A nanobody against the strand and helix face of SUMO

On this face of the small ubiquitin-related modifier (SUMO), a beta strand bearing aromatic side chains runs beside a helix studded with charges of both signs. A binder has to cover the nonpolar surface while finding partners for the charged groups it takes out of water. The nanobody variants below were each made from the best design so far and compared with it. All structures and binding changes were predicted by computation, and none was confirmed by measurement.

Target sequence: MSGAGEDEKKPAGDGGAHINLKVKSQDGNEVFFRIKRSTQLKKLMNAYCDRQSVDIKSIAFLFDGRRLNSEQTPDQLEMEDGDEIDAMLHQTGGFLQVV

Starting nanobody: EVQLVESGGGLVQPGGSLRLSCAASGRALSEYDMAWYRQAPGKGRELVAGITPDDIEAYADSVKGRFTISRDNAKNTLYLQMNSLRPEDTAVYYCVARELLPGARRGRPNARKQYWGQGTLVTVSS

This is the structural model for those sequences.
Amino acid sequence: MSGAGEDEKKPAGDGGAHINLKVKSQDGNEVFFRIKRSTQLKKLMNAYCDRQSVDIKSIAFLFDGRRLNSEQTPDQLEMEDGDEIDAMLHQTGGFLQVV
Amino acid sequence: EVQLVESGGGLVQPGGSLRLSCAASGRALSEYDMAWYRQAPGKGRELVAGITPDDIEAYADSVKGRFTISRDNAKNTLYLQMNSLRPEDTAVYYCVARELLPGARRGRPNARKQYWGQGTLVTVSS
């Protein structure tokens, strides 16, 4: 049981509608994002690819082991502050993934 | 088309704070994907923090929790609040504005036009 009596460090402004997410690449590189819970995750994916100078078509984003639906929001996926998204290069062949 | 002028750099002791400013003219900063980059002596440029037109903030691992990017649209100015400064934060800090070129697809290399300031030096030393 945790979270009760938490700090009163909520952001001013938009009523605390933001969430912090970590995007972690295969090489261990991490980028931290602060995004509204109502924002479609495709915008985060676009921002990540812009910052990393990679083609969005070459990246798969995973949450909880499953491929993200880019049209959903953090609220719809019930993401919590500090959650992690894995950014992985697309596998063009399926051989390694079945091992 | 947009001109960027950084200020606020200087000498500060470890553990100190500094706020960088980037004043823009020509066009509104809210239309750009804005970022701070830094370059330490003998090293390449690295992303420090960014903010998109959709107010998505991004931070490098090395500065997460210590630095905060913000934008004041009324003053057309980008800020970088730097707290708990360390000697390894010593670098020239650059303000960068990026916009998607007409007809270009997001995410492709060279899809964006970039506008760079001339930089402001931050030295963290006792």

Numbering is sequential along each chain and follows no antibody scheme. In the starting model, CDR2 lay along the target strand, with binder Glu57 and Tyr59 making backbone hydrogen bonds to target Arg34 and Phe32. CDR1 met target Arg51 on the helix, and CDR3 gathered around target Asp50.

The first round, G107R in CDR3, was predicted to destabilize the complex. Binder Gly107 had hydrogen-bonded through its backbone to target Asp50. An arginine might crowd that close approach or disfavor a loop shape open to glycine, but the variant could not be placed reliably, so the explanation is tentative. Glycine stayed.

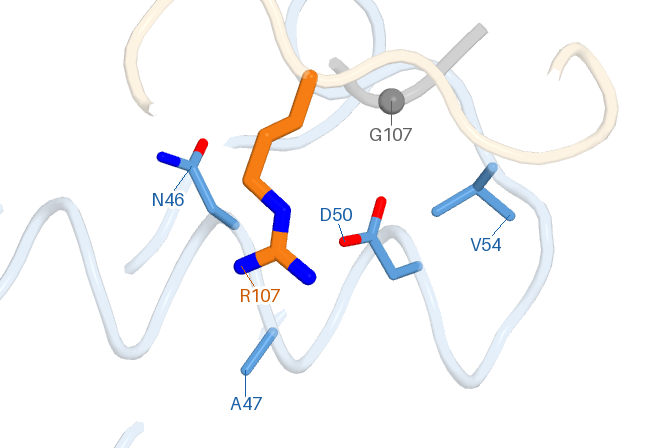
G107R, with the variant overlaid on the earlier pose near target Asn46, Ala47, Asp50 and Val54; close-ups show the old side chain in gray, the new in orange and target residues in blue. The close-ups each come from a single predicted structure, whose polar contacts are dashed; the text goes by what most predictions agree on, which may be fewer bonds.

A58M, in CDR2, gave a large predicted gain. Binder Ala58 had touched only target Phe33, whereas methionine kept that contact and reached Ala47 and Arg51 on the helix. Its long, flexible, nonpolar side chain probably filled space between strand and helix that a methyl group left empty. The gain came even though salt bridges from binder Asp33 to target Arg51 and from binder Arg106 to target Asp50 were lost. Binder Arg105 also ceased to sit near the like-charged target Lys57. Met58 was carried forward.

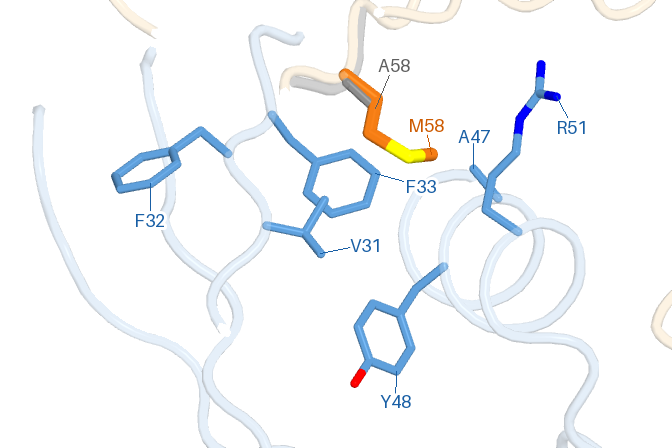
A58M among target Val31, Phe32, Phe33, Ala47, Tyr48 and Arg51.

With L29V in CDR1, predicted binding was essentially unchanged. Neither leucine nor the shorter valine made lasting contact with the target, so trimming this side chain presumably mattered little to the interface. Binder Arg112 picked up some packing against target Asp50, to no evident benefit, and Leu29 was retained.

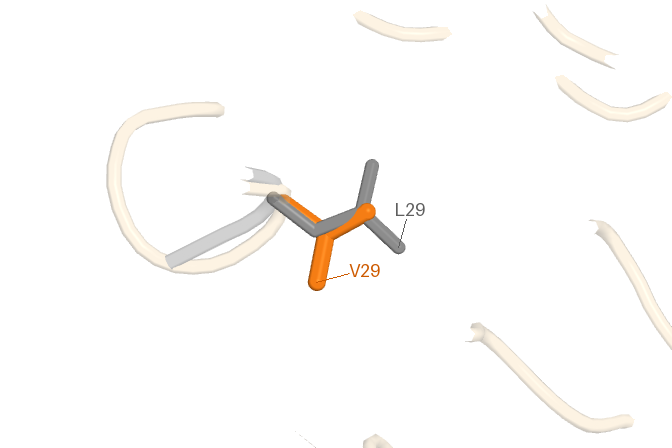
L29V, with the old binder overlaid on the new pose and no target residue near enough to draw.

R98G, in CDR3, was predicted to bind much worse. Binder Arg98 had hydrogen-bonded to the backbone of target Asp50 while sitting close to the positive charge of target Arg51. Glycine removed both the bond and the possible repulsion. The bond, perhaps together with support for the loop's shape, seems to have been worth far more than the like charges cost, and the arginine was kept.

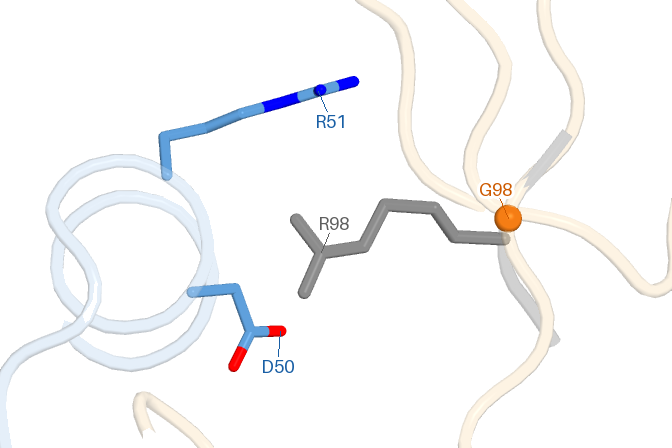
R98G beside target Asp50 and Arg51.

The next round combined Y32I+R98A+R112F, across CDR1 and CDR3, and produced a large predicted loss. Binder position 32 had no persistent target contact with either side chain. Ala98 gave up the hydrogen bond to the backbone of target Asp50, and Phe112 packed against that aspartate where Arg112 had formed a salt bridge. New salt bridges from binder Arg105 and Arg106 to target Asp55 and Asp50, respectively, did not compensate. The preceding round makes the loss of Arg98 a likely cause, but the three effects cannot be separated here. The set was dropped.

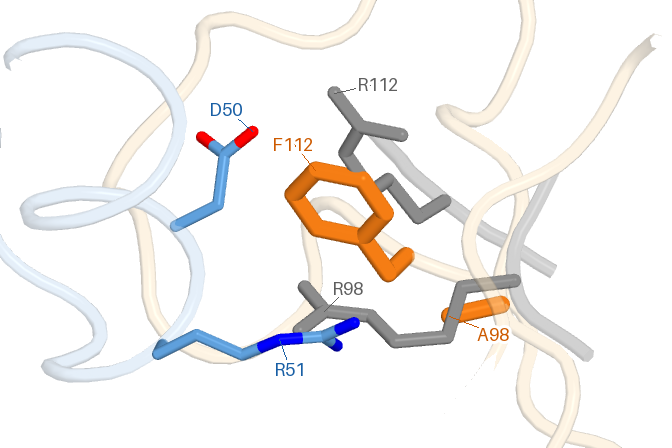
R98A and R112F with target Asp50 and Arg51.

R106Y, also in CDR3, made no appreciable difference to predicted binding. Tyrosine lay against target Asn46 as arginine had, suggesting that either a ring or a long chain can supply this contact. The salt bridge between binder Asp33 and target Arg51 returned without any net advantage, so Arg106 remained.

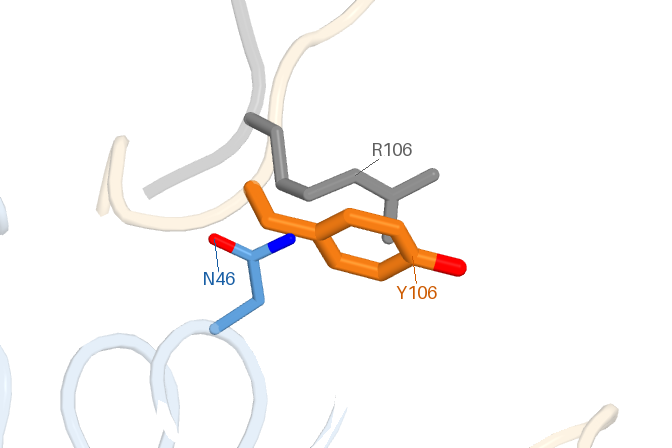
R106Y next to target Asn46.

Back in CDR2, M58Y reduced predicted binding. Tyrosine still packed against target Phe33 and Arg51 but lost methionine's contact with Ala47. A flat, rigid ring probably cannot follow the space between strand and helix as a flexible chain can, which would make shape matter as well as size. Binder Arg106 regained its salt bridge to target Asp50, but that was not enough, and Met58 stayed.

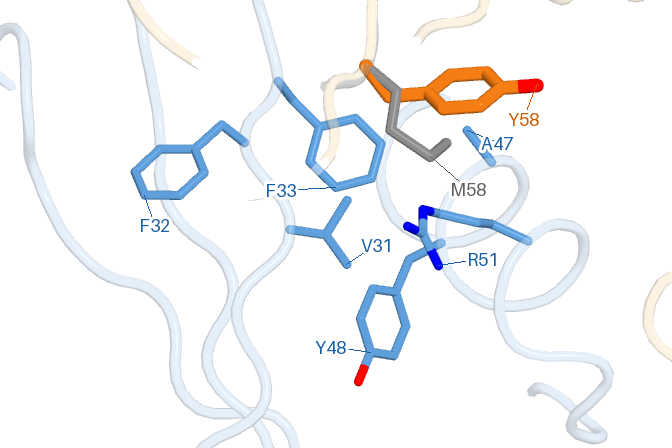
M58Y among target Val31, Phe32, Phe33, Ala47, Tyr48 and Arg51.

D54G, in the same loop, was predicted to destabilize the complex severely. Binder Asp54 had rested against target Lys43 and formed a salt bridge with it. Glycine offers neither the charge nor the packing surface, and it may loosen the loop as well. The variant's modelled position was too uncertain to show what took the place of those contacts. Aspartate was kept.

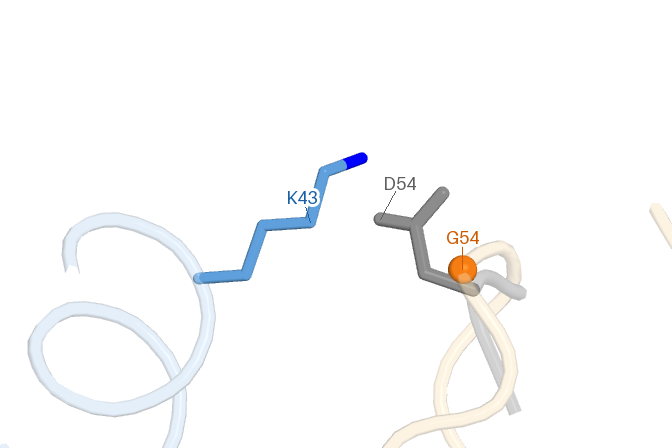
D54G beside target Lys43.

T52Y, another CDR2 substitution, brought a predicted loss and was set aside. Binder Thr52 had only grazed target Ala47, while tyrosine packed against it, so the contacts alone do not explain the result. The ring may have been awkward to accommodate so near the helix.

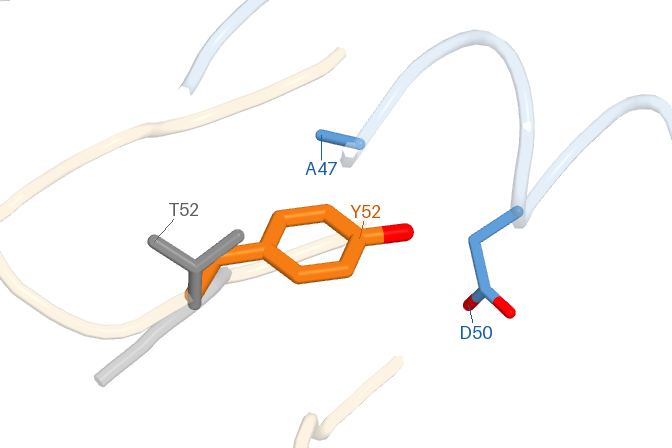
T52Y with target Ala47 and Asp50.

Predicted binding improved with G50D in CDR2. Binder Gly50 had made no stable contact, and the new aspartate formed a salt bridge with target Arg51. A carboxylate plausibly suits this spot because that arginine was already partly covered by binder Leu47 and Met58, and a sheltered charge benefits from a partner. In CDR3, Arg98 no longer sat close to target Arg51, while Arg106 and Arg112 packed against the target's own Asp50, with Arg106 adding a salt bridge. This variant, carrying A58M+G50D, became the best design so far.

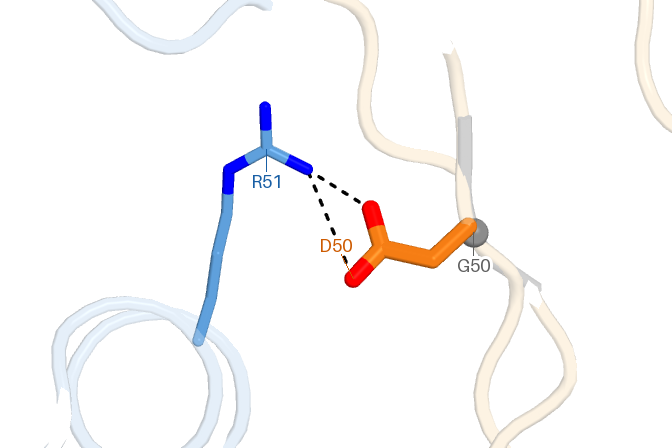
G50D in the binder, beside target Arg51.

M58S+Y59I+R105Y, spanning CDR2 and CDR3, was predicted to bind far worse. Binder Ser58 touched only target Phe33, giving up the contacts that methionine by then made with Val31, Ala47 and Arg51. Binder Ile59 preserved the backbone hydrogen bond to target Phe32, and position 105 had no regular partner before or after. Elsewhere, binder Ile56 gained contact with target Leu44, and binder Arg112 lost its packing against target Asp50. Putting a small polar residue in methionine's place is the likeliest cause, though this round did not isolate it. None of the three was kept.

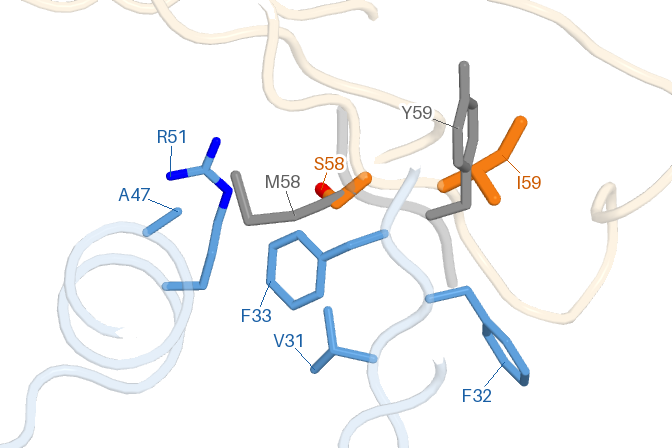
M58S and Y59I with target Val31, Phe32, Phe33, Ala47 and Arg51.

A predicted loss followed P109V in CDR3. Binder Pro109 had just brushed target Ser53, valine made no sustained contact, and binder Arg112 again stopped packing against target Asp50. With so little direct contact at stake, proline may have mattered mainly by restricting the backbone and holding its neighbors in place. It was retained.

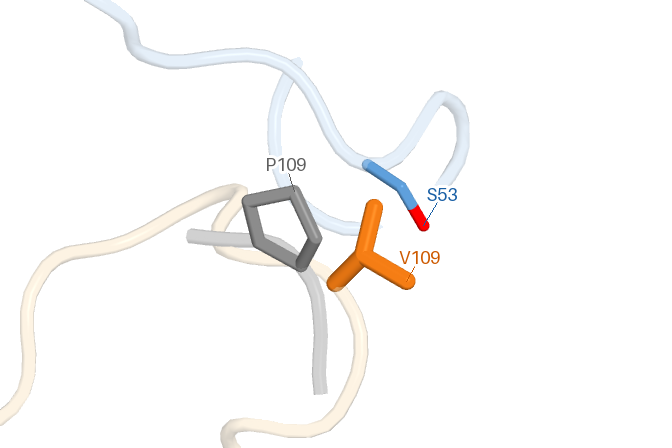
P109V near target Ser53, with the old binder overlaid on the new pose.

D50G+R112F+Q114D, in CDR2 and CDR3, was predicted to stabilize the complex. Returning binder position 50 to glycine removed its salt bridge with target Arg51, but that arginine gained hydrogen bonds from the backbone of binder Asp33 and from framework Tyr37. Binder Phe112 packed against target Asp50 as Arg112 had, and binder Arg98 once more hydrogen-bonded to that residue's backbone. Neither glutamine nor aspartate at binder position 114 engaged the target steadily.

Lowering the positive charge of an arginine-rich CDR3 may have helped it settle near target Arg51, but no single substitution can take the credit. Aspartate at binder position 50 had been favorable when introduced alone, and Phe112 had earlier belonged to an unfavorable set that lacked Arg98. All three changes were carried forward in the new best design so far.

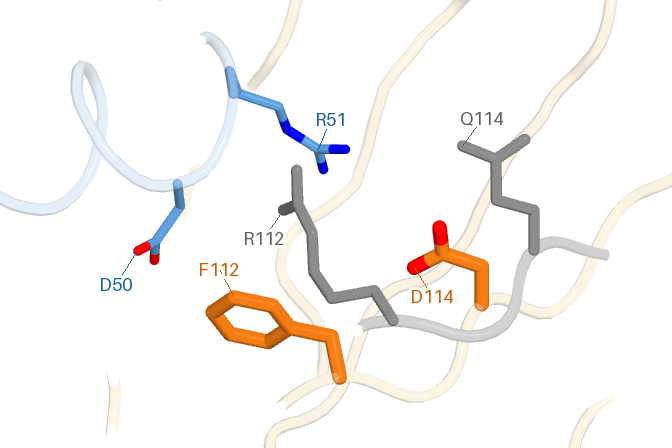
R112F and Q114D with target Asp50 and Arg51.

M34D, in CDR1, left predicted binding about where it was. An acid near target Arg51 might have been expected to pair with it, but aspartate, like methionine, made only glancing contact. Opposite charges evidently need suitable geometry as well as proximity. Met34 stayed.

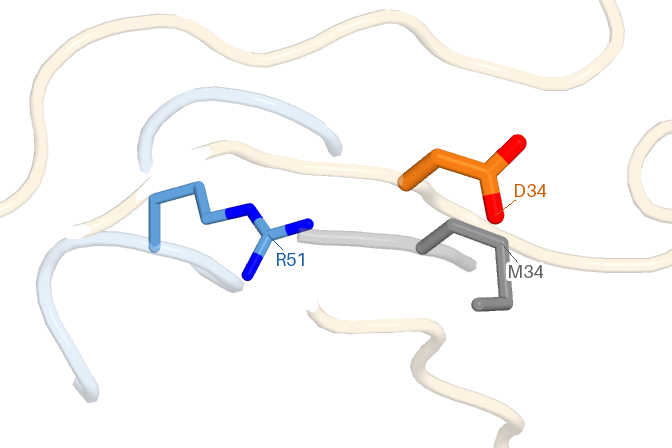
M34D near target Arg51.

N110G, in CDR3, was predicted to be neutral. Neither residue held a contact with the target, and the loop apparently tolerated the extra freedom of glycine here. The substitution was not adopted.

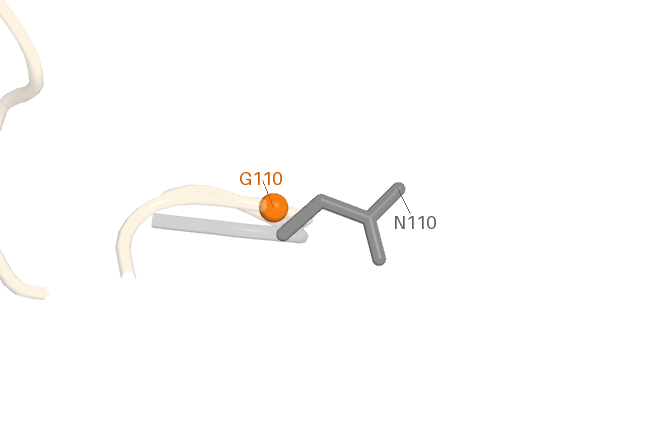
N110G, with no target residue near enough to draw.

For Y59L in CDR2, the prediction was little or no change in binding. Leucine made the same backbone hydrogen bond to target Phe32 as tyrosine, just as isoleucine had earlier. Because this pairing uses main-chain atoms, it probably depends little on the side chain. Tyr59 remained.

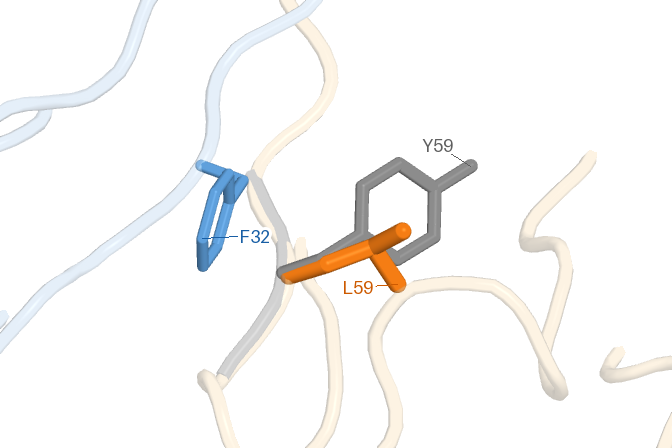
Y59L beside target Phe32.

The best design overall came from the D50G+R112F+Q114D round. With binder position 50 back at glycine, it differed from the start by A58M+R112F+Q114D. It was predicted to bind far better than the starting nanobody, and its interface was modelled with confidence.

Final nanobody: EVQLVESGGGLVQPGGSLRLSCAASGRALSEYDMAWYRQAPGKGRELVAGITPDDIEMYADSVKGRFTISRDNAKNTLYLQMNSLRPEDTAVYYCVARELLPGARRGRPNAFKDYWGQGTLVTVSS

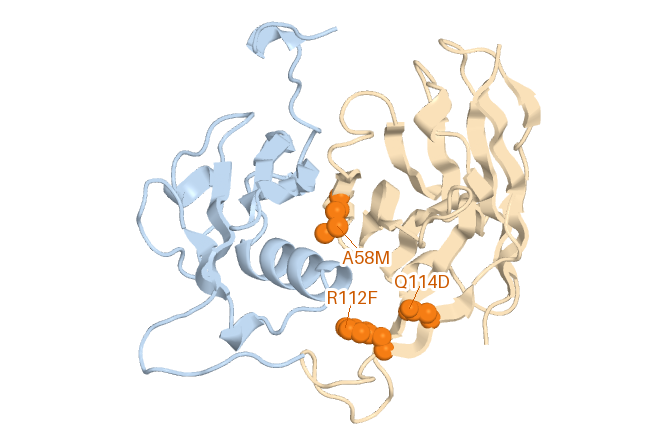
The whole final complex, with the target in pale blue, the binder in pale orange and the side chains that differ from the start as orange spheres.

Along the target strand, the predictions favor a CDR2 that pairs through the backbone at positions 57 and 59, with some latitude in the side chain at 59. Position 58 is best served by a long, flexible, nonpolar residue reaching from target Phe33 to Ala47 and Arg51, where methionine outperformed both alanine and tyrosine. Position 54 calls for an acid facing target Lys43. Binder Ile56 against target Phe33, Ile35 and Lys43, and the salt bridge from binder Glu57 to target Arg34, complete this patch, although neither position was varied.

Along the helix, the predictions favor keeping binder Arg98 for the backbone of target Asp50 and giving target Arg51 well-placed polar partners, whether an acid at binder position 50 or Asp33 and Tyr37. Binder position 106 accepts arginine or tyrosine against target Asn46, while Phe112 and Asp114 are supported only as part of a combination. The models argue against stripping the side chains from binder positions 54 or 98, putting bulky residues at 52 or 107, and replacing Pro109 with valine.